# Mutations in a 65-residue minibinder against ACP S-malonyltransferase

## The target surface and the starting design

The surface covered by the binder is built from two helical stretches of the target and the loop residues beside them. The target is ACP S-malonyltransferase from Planctomycetota, an enzyme that loads malonyl groups onto acyl carrier protein for fatty acid synthesis; the chain used here may be one domain of it.

Target sequence: MRAIMADNDVHGQMNVMVSLLDSEAWREIWLGLNLSVRTFADLCLSHDVSDAVLWQACQKEQIVLITANRNKDGVDSLEATILACNTLTSLPVLTLADPNQISLSRPYANRVVESMLQYLLYIDNYRGVGRLWLP

Starting design: MERRREFEEEIRRLMPELEEVASDPEAFRYVVNQILAVLQTGDFDPEFKRRVLRFLLEMKRRREQ

This is the structural model for those sequences.
């Protein structure tokens, strides 16, 4: 695992989370993980790529994808891609349960960051599960 | 309240075990998995949980060096 990345639907939420990761509460833990934050541009991906392409690119680059996308319609959907392609070594997708609350409640956003850091710290224990929820 | 104390006491018991098994990869992983399972199941004081996460980070660093 090398990085985290925000899907298109949670760009604003990622900005809030990154601000909290730099806070006195979490900075030491975040820096200790030695992870980067990657973007679509860093992977040379169009923002229009299918969920299947995005998921596979993240797996290839060892990136944990953060999203609010629960779409299960169609063969290229994120849910369908996980069902078809997830292996025992695949990194999980971290899904925001309530992305709007991250923007509206600092205590809620803090709980999301705490939960994410717990997963990332020992991410190898969650390989193969497909999807985890934040918080 | 009583359930929170029980979960915190279990974590406090497991933390020195993790240090004792730092040189044994399988035992280390086993104790880490117990700590993570309790963290996911229980309701904790946020400051306590941050302290546990810092401890787990430090143990991970020691093993990797």

On the target, the first stretch runs from Glu28 to Leu33, with Ala25 and Trp26 in the loop before it. The second runs from Arg111 to Tyr126 and is interrupted by a loop at Tyr122. The surface is mixed: greasy and aromatic side chains (Trp26, Ile29, Leu121, Tyr122) lie among polar or charged ones (Glu28, Glu114, Gln118, Asn125).

The starting design met it with its second and third helices. From helix 2, binder Val32 and Leu36 lay against target Tyr122, Leu36 and Leu39 lay against Gln118, and Asn33 hydrogen-bonded to Asn125. From helix 3, Leu53, Leu56 and Leu57 supplied greasy contact, while Lys49 and Arg54 formed salt bridges with target Glu114 and Glu28. Arg50 rested on Ala25 and Trp26.

All structures and all binding outcomes below were computed, not measured, so each effect is a prediction. Each mutant was compared with the parent sequence, meaning the best design up to that point, and replaced it only if it ranked better.

## F28L

Predicted binding of the F28L mutant was greatly reduced, and the starting design remained the parent sequence. Binder residue 28 is on helix 2, where Phe28 made only light contact with target Tyr122. With leucine there, the model no longer placed the binder reliably on the target, so no new contacts can be described. Leucine is smaller and lacks an aromatic ring, which probably suits a tyrosine neighbour less well.

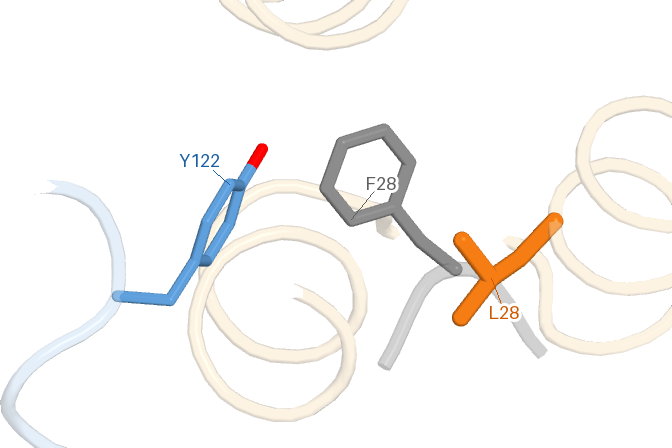
F28L beside target Tyr122, with the old side chain in gray, the new one in orange and the target in blue; the mutant is laid onto the parent pose. These views use one predicted model apiece and draw its polar contacts as dashes; some don't hold up in repeat predictions, and the text doesn't count them.

## L56F

The L56F mutant also had greatly reduced predicted binding, and the parent sequence was kept. Leu56 is on helix 3, where its side chain lay against target Leu121 and Tyr122 and its backbone hydrogen-bonded to Tyr122. Phenylalanine gave a complex whose arrangement could not be trusted. The likely reason is size: the ring is bulkier than leucine at a point already in close contact with the target.

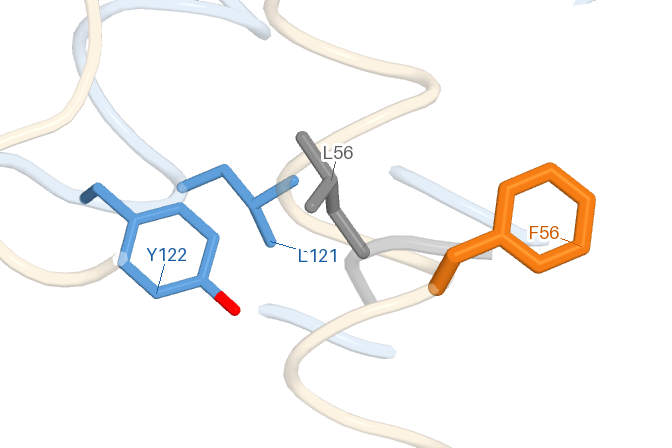
L56F beside target Leu121 and Tyr122, with the mutant laid onto the parent pose.

## R29K/R61L

The R29K/R61L double mutant had improved predicted binding and became the new parent sequence. Residue 29 is on helix 2, near target Asn125, and residue 61 is toward the end of helix 3, near Gly32. Both made slight contact before the change and slight contact after it. The contacts therefore do not account for the gain, and with two mutations made together it cannot be assigned to either one.

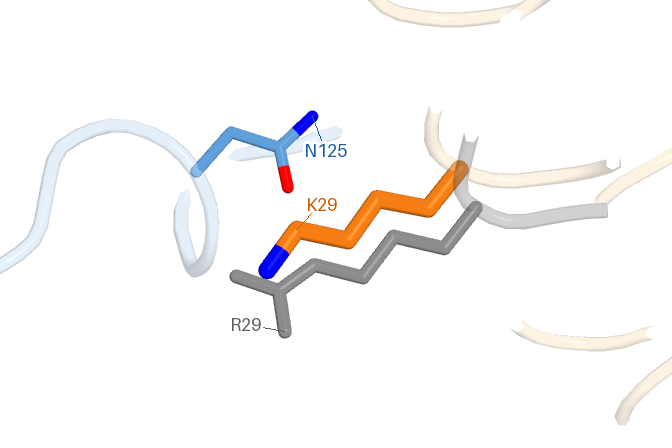
R29K beside target Asn125.

## L61Y

Changing the new Leu61 to tyrosine reduced predicted binding, so the parent sequence stayed in place. The result ran against the contact list. Tyr61 lay against target Gly32 and its side chain hydrogen-bonded to the Gly32 backbone, whereas Leu61 had only grazed that residue. Elsewhere, binder Lys29 settled against Asn125 and Leu53 against Trp26. The modelled interaction was weaker despite these additions, and the contacts do not show why.

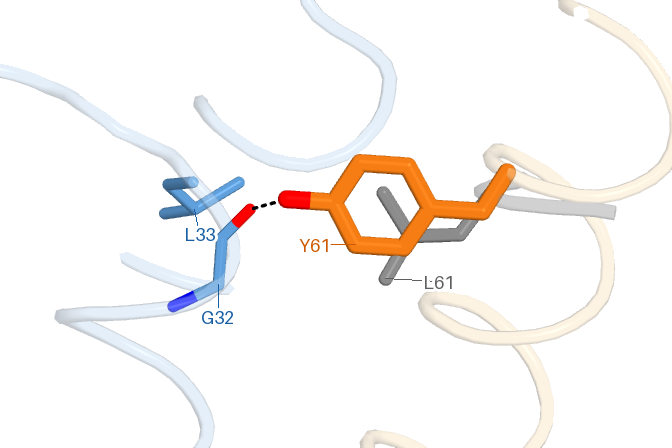
L61Y beside target Gly32 and Leu33.

## V32Y/Q40N

The V32Y/Q40N mutant showed greatly reduced predicted binding and was not carried forward. Both residues are on helix 2. Val32 lay against target Tyr122, and Gln40 touched Gln118 and Tyr119 lightly. The model could not settle on a dependable position for the double mutant. Tyrosine is much larger than valine, and asparagine is shorter than glutamine, so either change could have disturbed the fit; the pair does not reveal which one did.

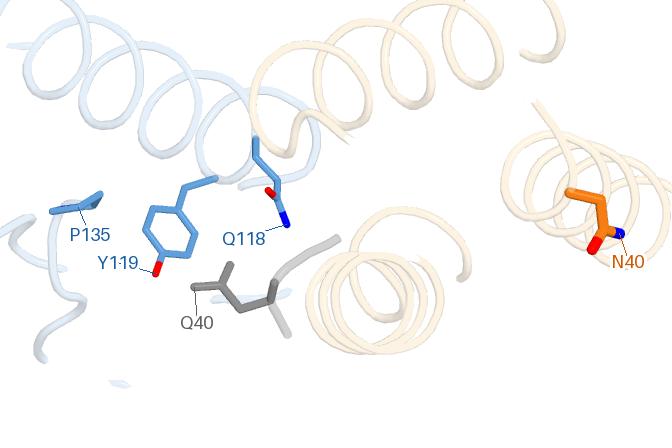
Q40N beside target Gln118, Tyr119 and Pro135, with the mutant laid onto the parent pose.

## N33L

With N33L, predicted binding was greatly reduced, and the parent sequence was retained. Asn33, on helix 2, hydrogen-bonded to target Asn125. Leu33 still lay against Asn125 but could not make that bond, because its side chain has no polar group. New contacts from binder Lys29 to Asn125 and from Leu53 to Trp26 did not make up the difference. Loss of the polar pairing is the most likely cause.

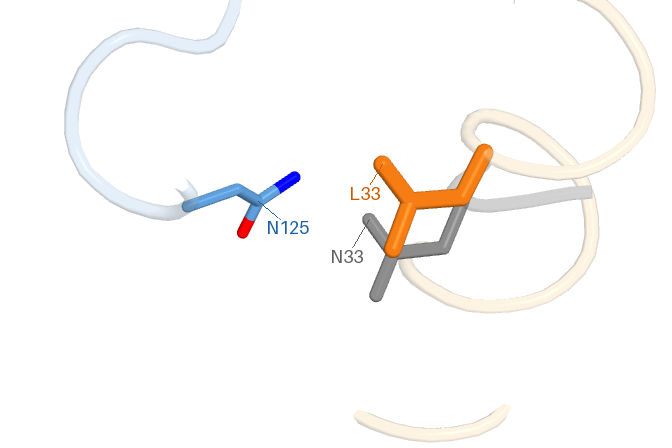
N33L beside target Asn125.

## Q40E

The Q40E mutant left predicted binding essentially unchanged, and the parent sequence was not replaced. Residue 40, near the end of helix 2, kept its light contacts with target Gln118 and Tyr119 and gained an equally light one with Tyr126. Glutamate is close to glutamine in size but carries a negative charge. With contacts this slight, the added charge apparently mattered little.

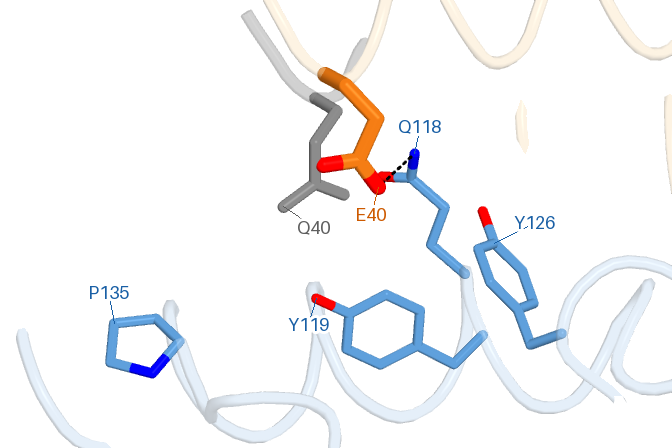
Q40E beside target Gln118, Tyr119, Tyr126 and Pro135.

## L39Y/K60W

Predicted binding of the L39Y/K60W mutant was greatly reduced, leaving the parent sequence as it was. Leu39, on helix 2, lay against target Gln118. Lys60, on helix 3, lay along Leu121 and Tyr122. Both were replaced by large aromatic residues, and the model then offered no reliable arrangement of the complex. Excess bulk is a plausible cause, but the two mutations were not tested apart.

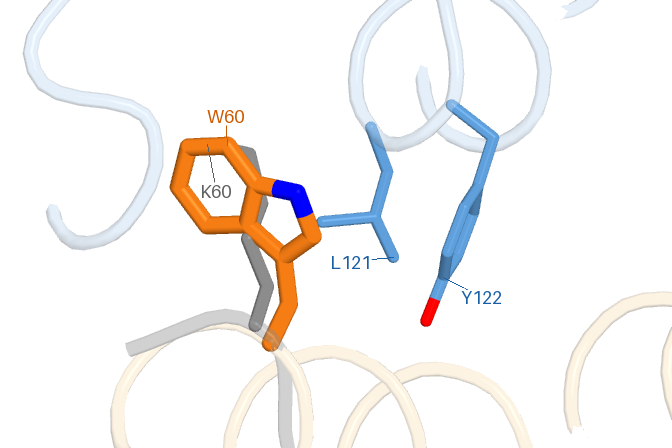
K60W beside target Leu121 and Tyr122.

## P16A/R54Y

The P16A/R54Y mutant had improved predicted binding and became the parent sequence. Residue 16 is on helix 1 and had no steady contact with the target before or after the change. Residue 54 is on helix 3. There, Arg54 had formed a salt bridge with target Glu28 and lain against Ile29; Tyr54 replaced the salt bridge with a hydrogen bond to Glu28 and rested on both residues.

On helix 2, binder Lys29 and Asn33 now lay against Asn125, and Leu36 moved from Tyr122 to Tyr126. Tyrosine can offer both a ring and a polar group, which suits a neighbourhood holding an acid and an isoleucine. Even so, P16A was never separated from it, so the credit remains shared.

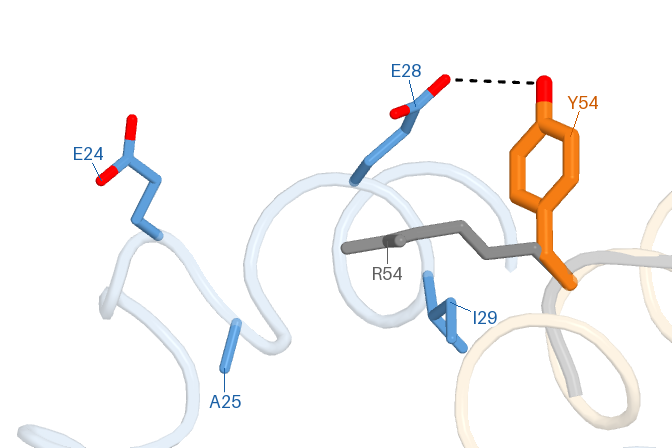
R54Y beside target Glu24, Ala25, Glu28 and Ile29.

## L53M

The L53M mutation, made alone, improved predicted binding, and the mutant became the parent sequence. Residue 53 is on helix 3, where Leu53 lay against target Trp26, Gln118 and Leu121. Met53 kept all three contacts and added Leu117. Methionine is longer and more flexible than leucine while still being nonpolar, which probably let it reach further across this greasy patch.

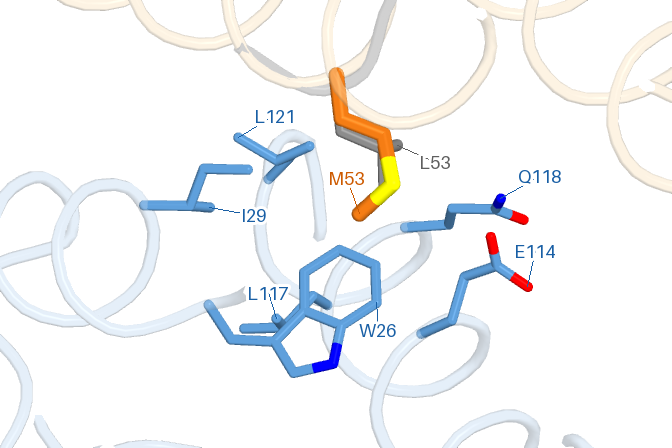
L53M beside target Trp26, Ile29, Glu114, Leu117, Gln118 and Leu121.

## F44L

The F44L mutant was predicted to bind better than its parent and took its place. Residue 44 is in the loop between helices 2 and 3 and had no steady contact with the target as either phenylalanine or leucine.

The differences appeared nearby on helix 2. Binder Leu39 lay against Gln118 again, the backbone of Gln40 hydrogen-bonded to Arg111, and the Gln40 side chain hydrogen-bonded to the backbone of Ser115. The effect was presumably indirect, perhaps through a small shift at the end of helix 2, though the contacts alone cannot establish that.

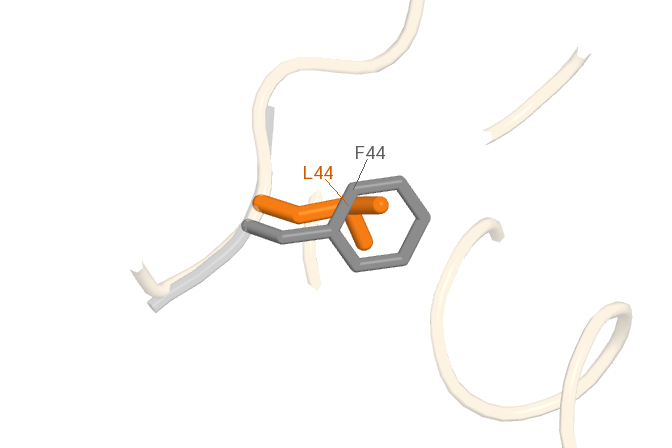
F44L in the binder loop, with no target residue close enough to be drawn.

## M53V

Replacing Met53 with valine greatly reduced predicted binding, and the parent sequence was kept. In the parent, Met53 on helix 3 touched target Trp26, Ile29, Glu114, Leu117, Gln118 and Leu121. Val53 kept only Ile29. The Gln40 hydrogen bonds to Arg111 and Ser115 were lost as well, while Lys60 gained contact with Leu121. Valine is nonpolar but short, so it probably could not span the area that methionine had covered.

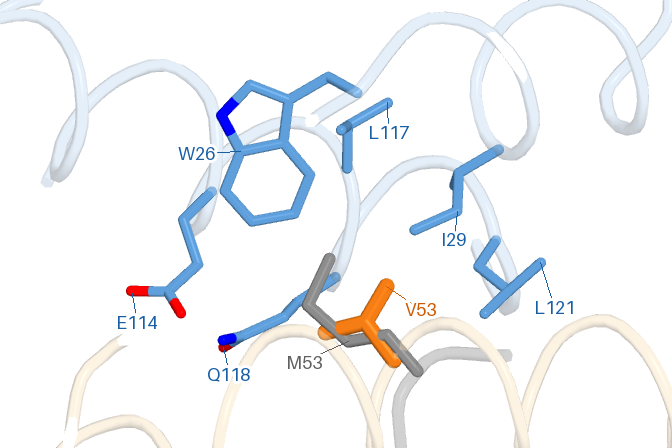
M53V beside target Trp26, Ile29, Glu114, Leu117, Gln118 and Leu121.

## L36Y/L56I

For the L36Y/L56I mutant, predicted binding was greatly reduced, and the parent sequence stood. Leu36, on helix 2, had lain against target Gln118 and Tyr126. Tyr36 stayed on Gln118, with a side-chain hydrogen bond to its backbone, but left Tyr126.

On helix 3, Ile56 lost both the contact with Tyr122 and the backbone hydrogen bond to it that Leu56 had made. Asn33, Leu39 and Gln40 also lost contacts, although Lys29 reached Tyr122. The loss at residue 56 fits the weaker modelled interaction, but L36Y may have contributed or even caused it.

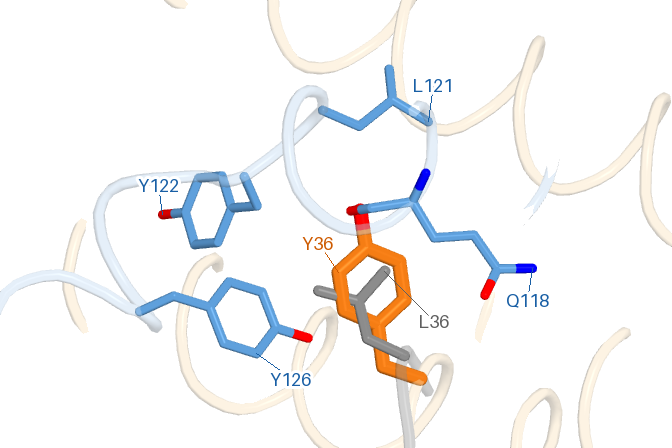
L36Y beside target Gln118, Leu121, Tyr122 and Tyr126.

## P46S

Predicted binding was essentially unchanged in the P46S mutant, and the parent sequence was not replaced. Residue 46 is at the start of helix 3, and neither proline nor serine made steady contact with the target. A small polar residue was evidently tolerated there in the model, as might be expected away from the interface.

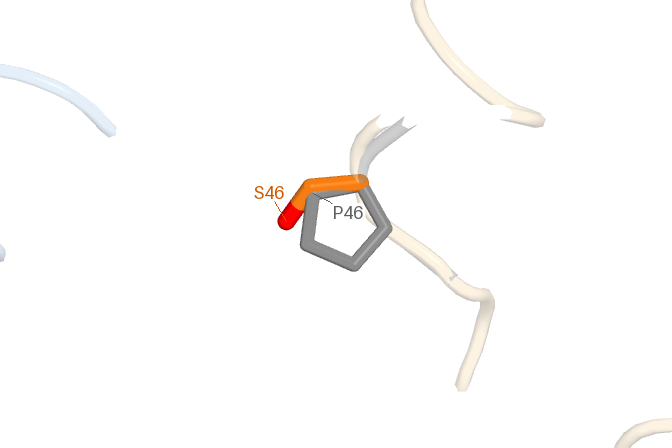
P46S at the start of helix 3, with no target residue close enough to be drawn.

## L36F/M53E

The L36F/M53E mutant had greatly reduced predicted binding, and the parent sequence was retained. It altered two central contact residues: Leu36 on helix 2, against target Gln118 and Tyr126, and Met53 on helix 3, against the broad patch from Trp26 to Leu121. No trustworthy arrangement of the mutant emerged. Glutamate would bring a negative charge to a largely greasy area that also contains target Glu114, a likely source of trouble, but L36F was not ruled out.

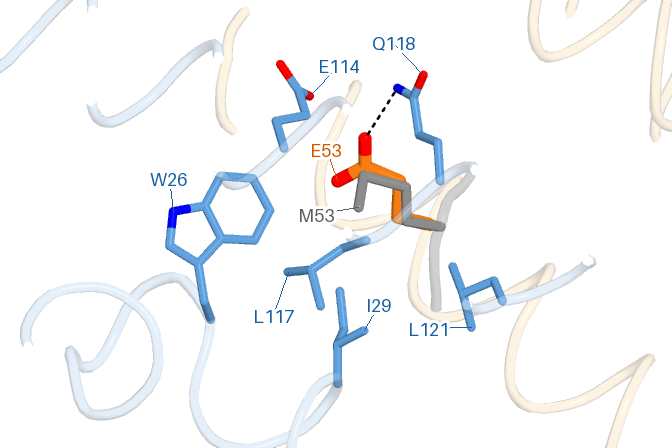
M53E beside target Trp26, Ile29, Glu114, Leu117, Gln118 and Leu121.

## L56M/L57Y

Predicted binding was reduced in the L56M/L57Y mutant, and the parent sequence remained. Both residues are on helix 3. Met56 kept the contact with target Tyr122 and the backbone hydrogen bond to it. Tyr57 held Gly32 and Leu121 and added Glu28 and Ile29.

The local contacts were thus kept or widened, yet Gln40 lost its hydrogen bonds to Arg111 and Ser115. That loss may explain the weaker modelled interaction. The larger Tyr57 might have shifted the binder, but the pair does not isolate its effect.

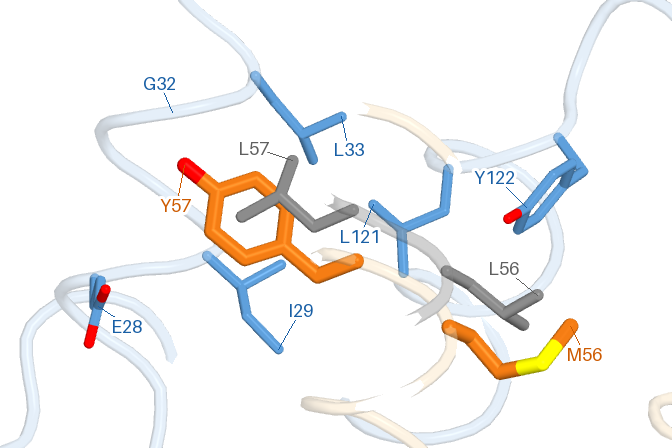
L56M and L57Y beside target Glu28, Ile29, Gly32, Leu33, Leu121 and Tyr122.

## M1S/R63A

The M1S/R63A mutant showed essentially unchanged predicted binding, so the parent sequence was kept. Residue 1 is at the loose start of the chain and residue 63 is near the end of helix 3. Neither had steady contact with the target before or after mutation, which fits the lack of effect.

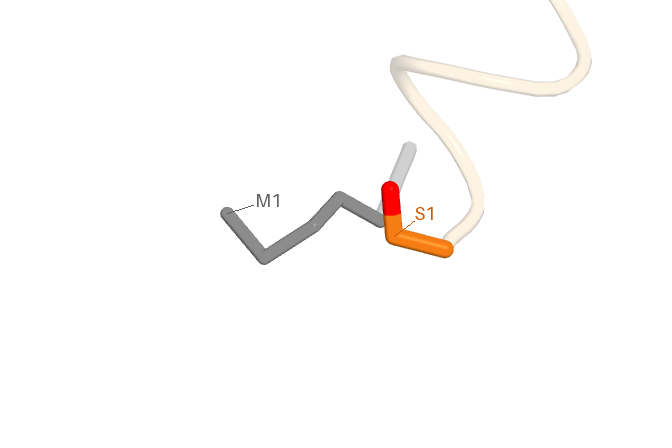
M1S at the start of the binder chain, with no target residue close enough to be drawn.

## The final design

The best design was the parent sequence that emerged from F44L. It differed from the start by P16A, R29K, F44L, L53M, R54Y and R61L, and its predicted binding was far better than that of the starting design.

Final design: MERRREFEEEIRRLMAELEEVASDPEAFKYVVNQILAVLQTGDLDPEFKRRVMYFLLEMKLRREQ

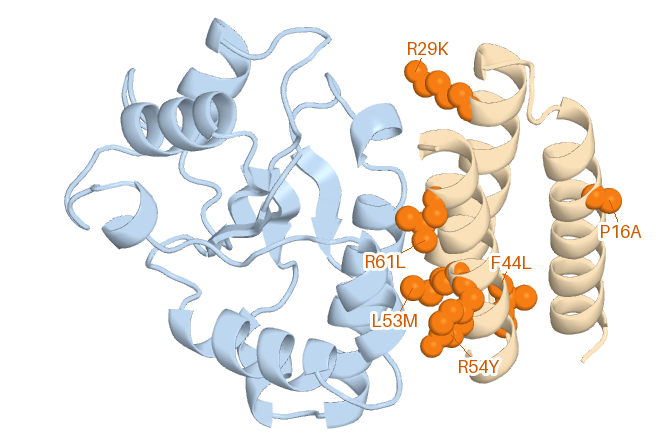
The whole final complex, with the target in pale blue, the binder in pale orange and the side chains that differ from the start shown as orange spheres.

## What this target wants from a binder

The predictions favored a two-helix interface with a greasy core and a few well-placed polar contacts. At its center, binder residue 53 faced target Trp26, Ile29, Leu117 and Leu121. It favored a long, flexible, nonpolar side chain: methionine ranked above leucine, and valine was far worse. Glutamate also failed there, though only alongside L36F.

Around target Tyr122, the predictions favored keeping Phe28 and Leu56. Leucine at 28 and phenylalanine at 56 each failed alone, so neither greasiness nor aromaticity was enough by itself; the size and shape had to suit the position. Isoleucine and methionine at 56 also ranked lower, but each was tested with a second mutation. Val32, Leu36, Leu39, Leu57 and Lys60 are best kept for similar reasons, with the same doubt, since their larger aromatic replacements were tried only in pairs.

The polar contacts needed specific partners. Asn33 should keep its hydrogen bond to target Asn125, which leucine could not replace. Gln40 is worth keeping for its bonds to Arg111 and Ser115 in the final model. Glutamate was tolerated there, but only in a parent that lacked those bonds. Tyr54 suited Glu28 and Ile29, with credit shared with P16A. Lys49, opposite Glu114, and Arg50, on Ala25 and Trp26, were never varied, so their importance is inferred from contacts alone.

What the predictions disfavored was added bulk in places already filled, short side chains at residue 53, and the loss of a polar partner at Asn125. Extra contacts were no guarantee of improvement, as L61Y showed. Nor was distance from the target a guarantee of neutrality: P46S and M1S/R63A changed little, but F44L improved predicted binding without touching the target.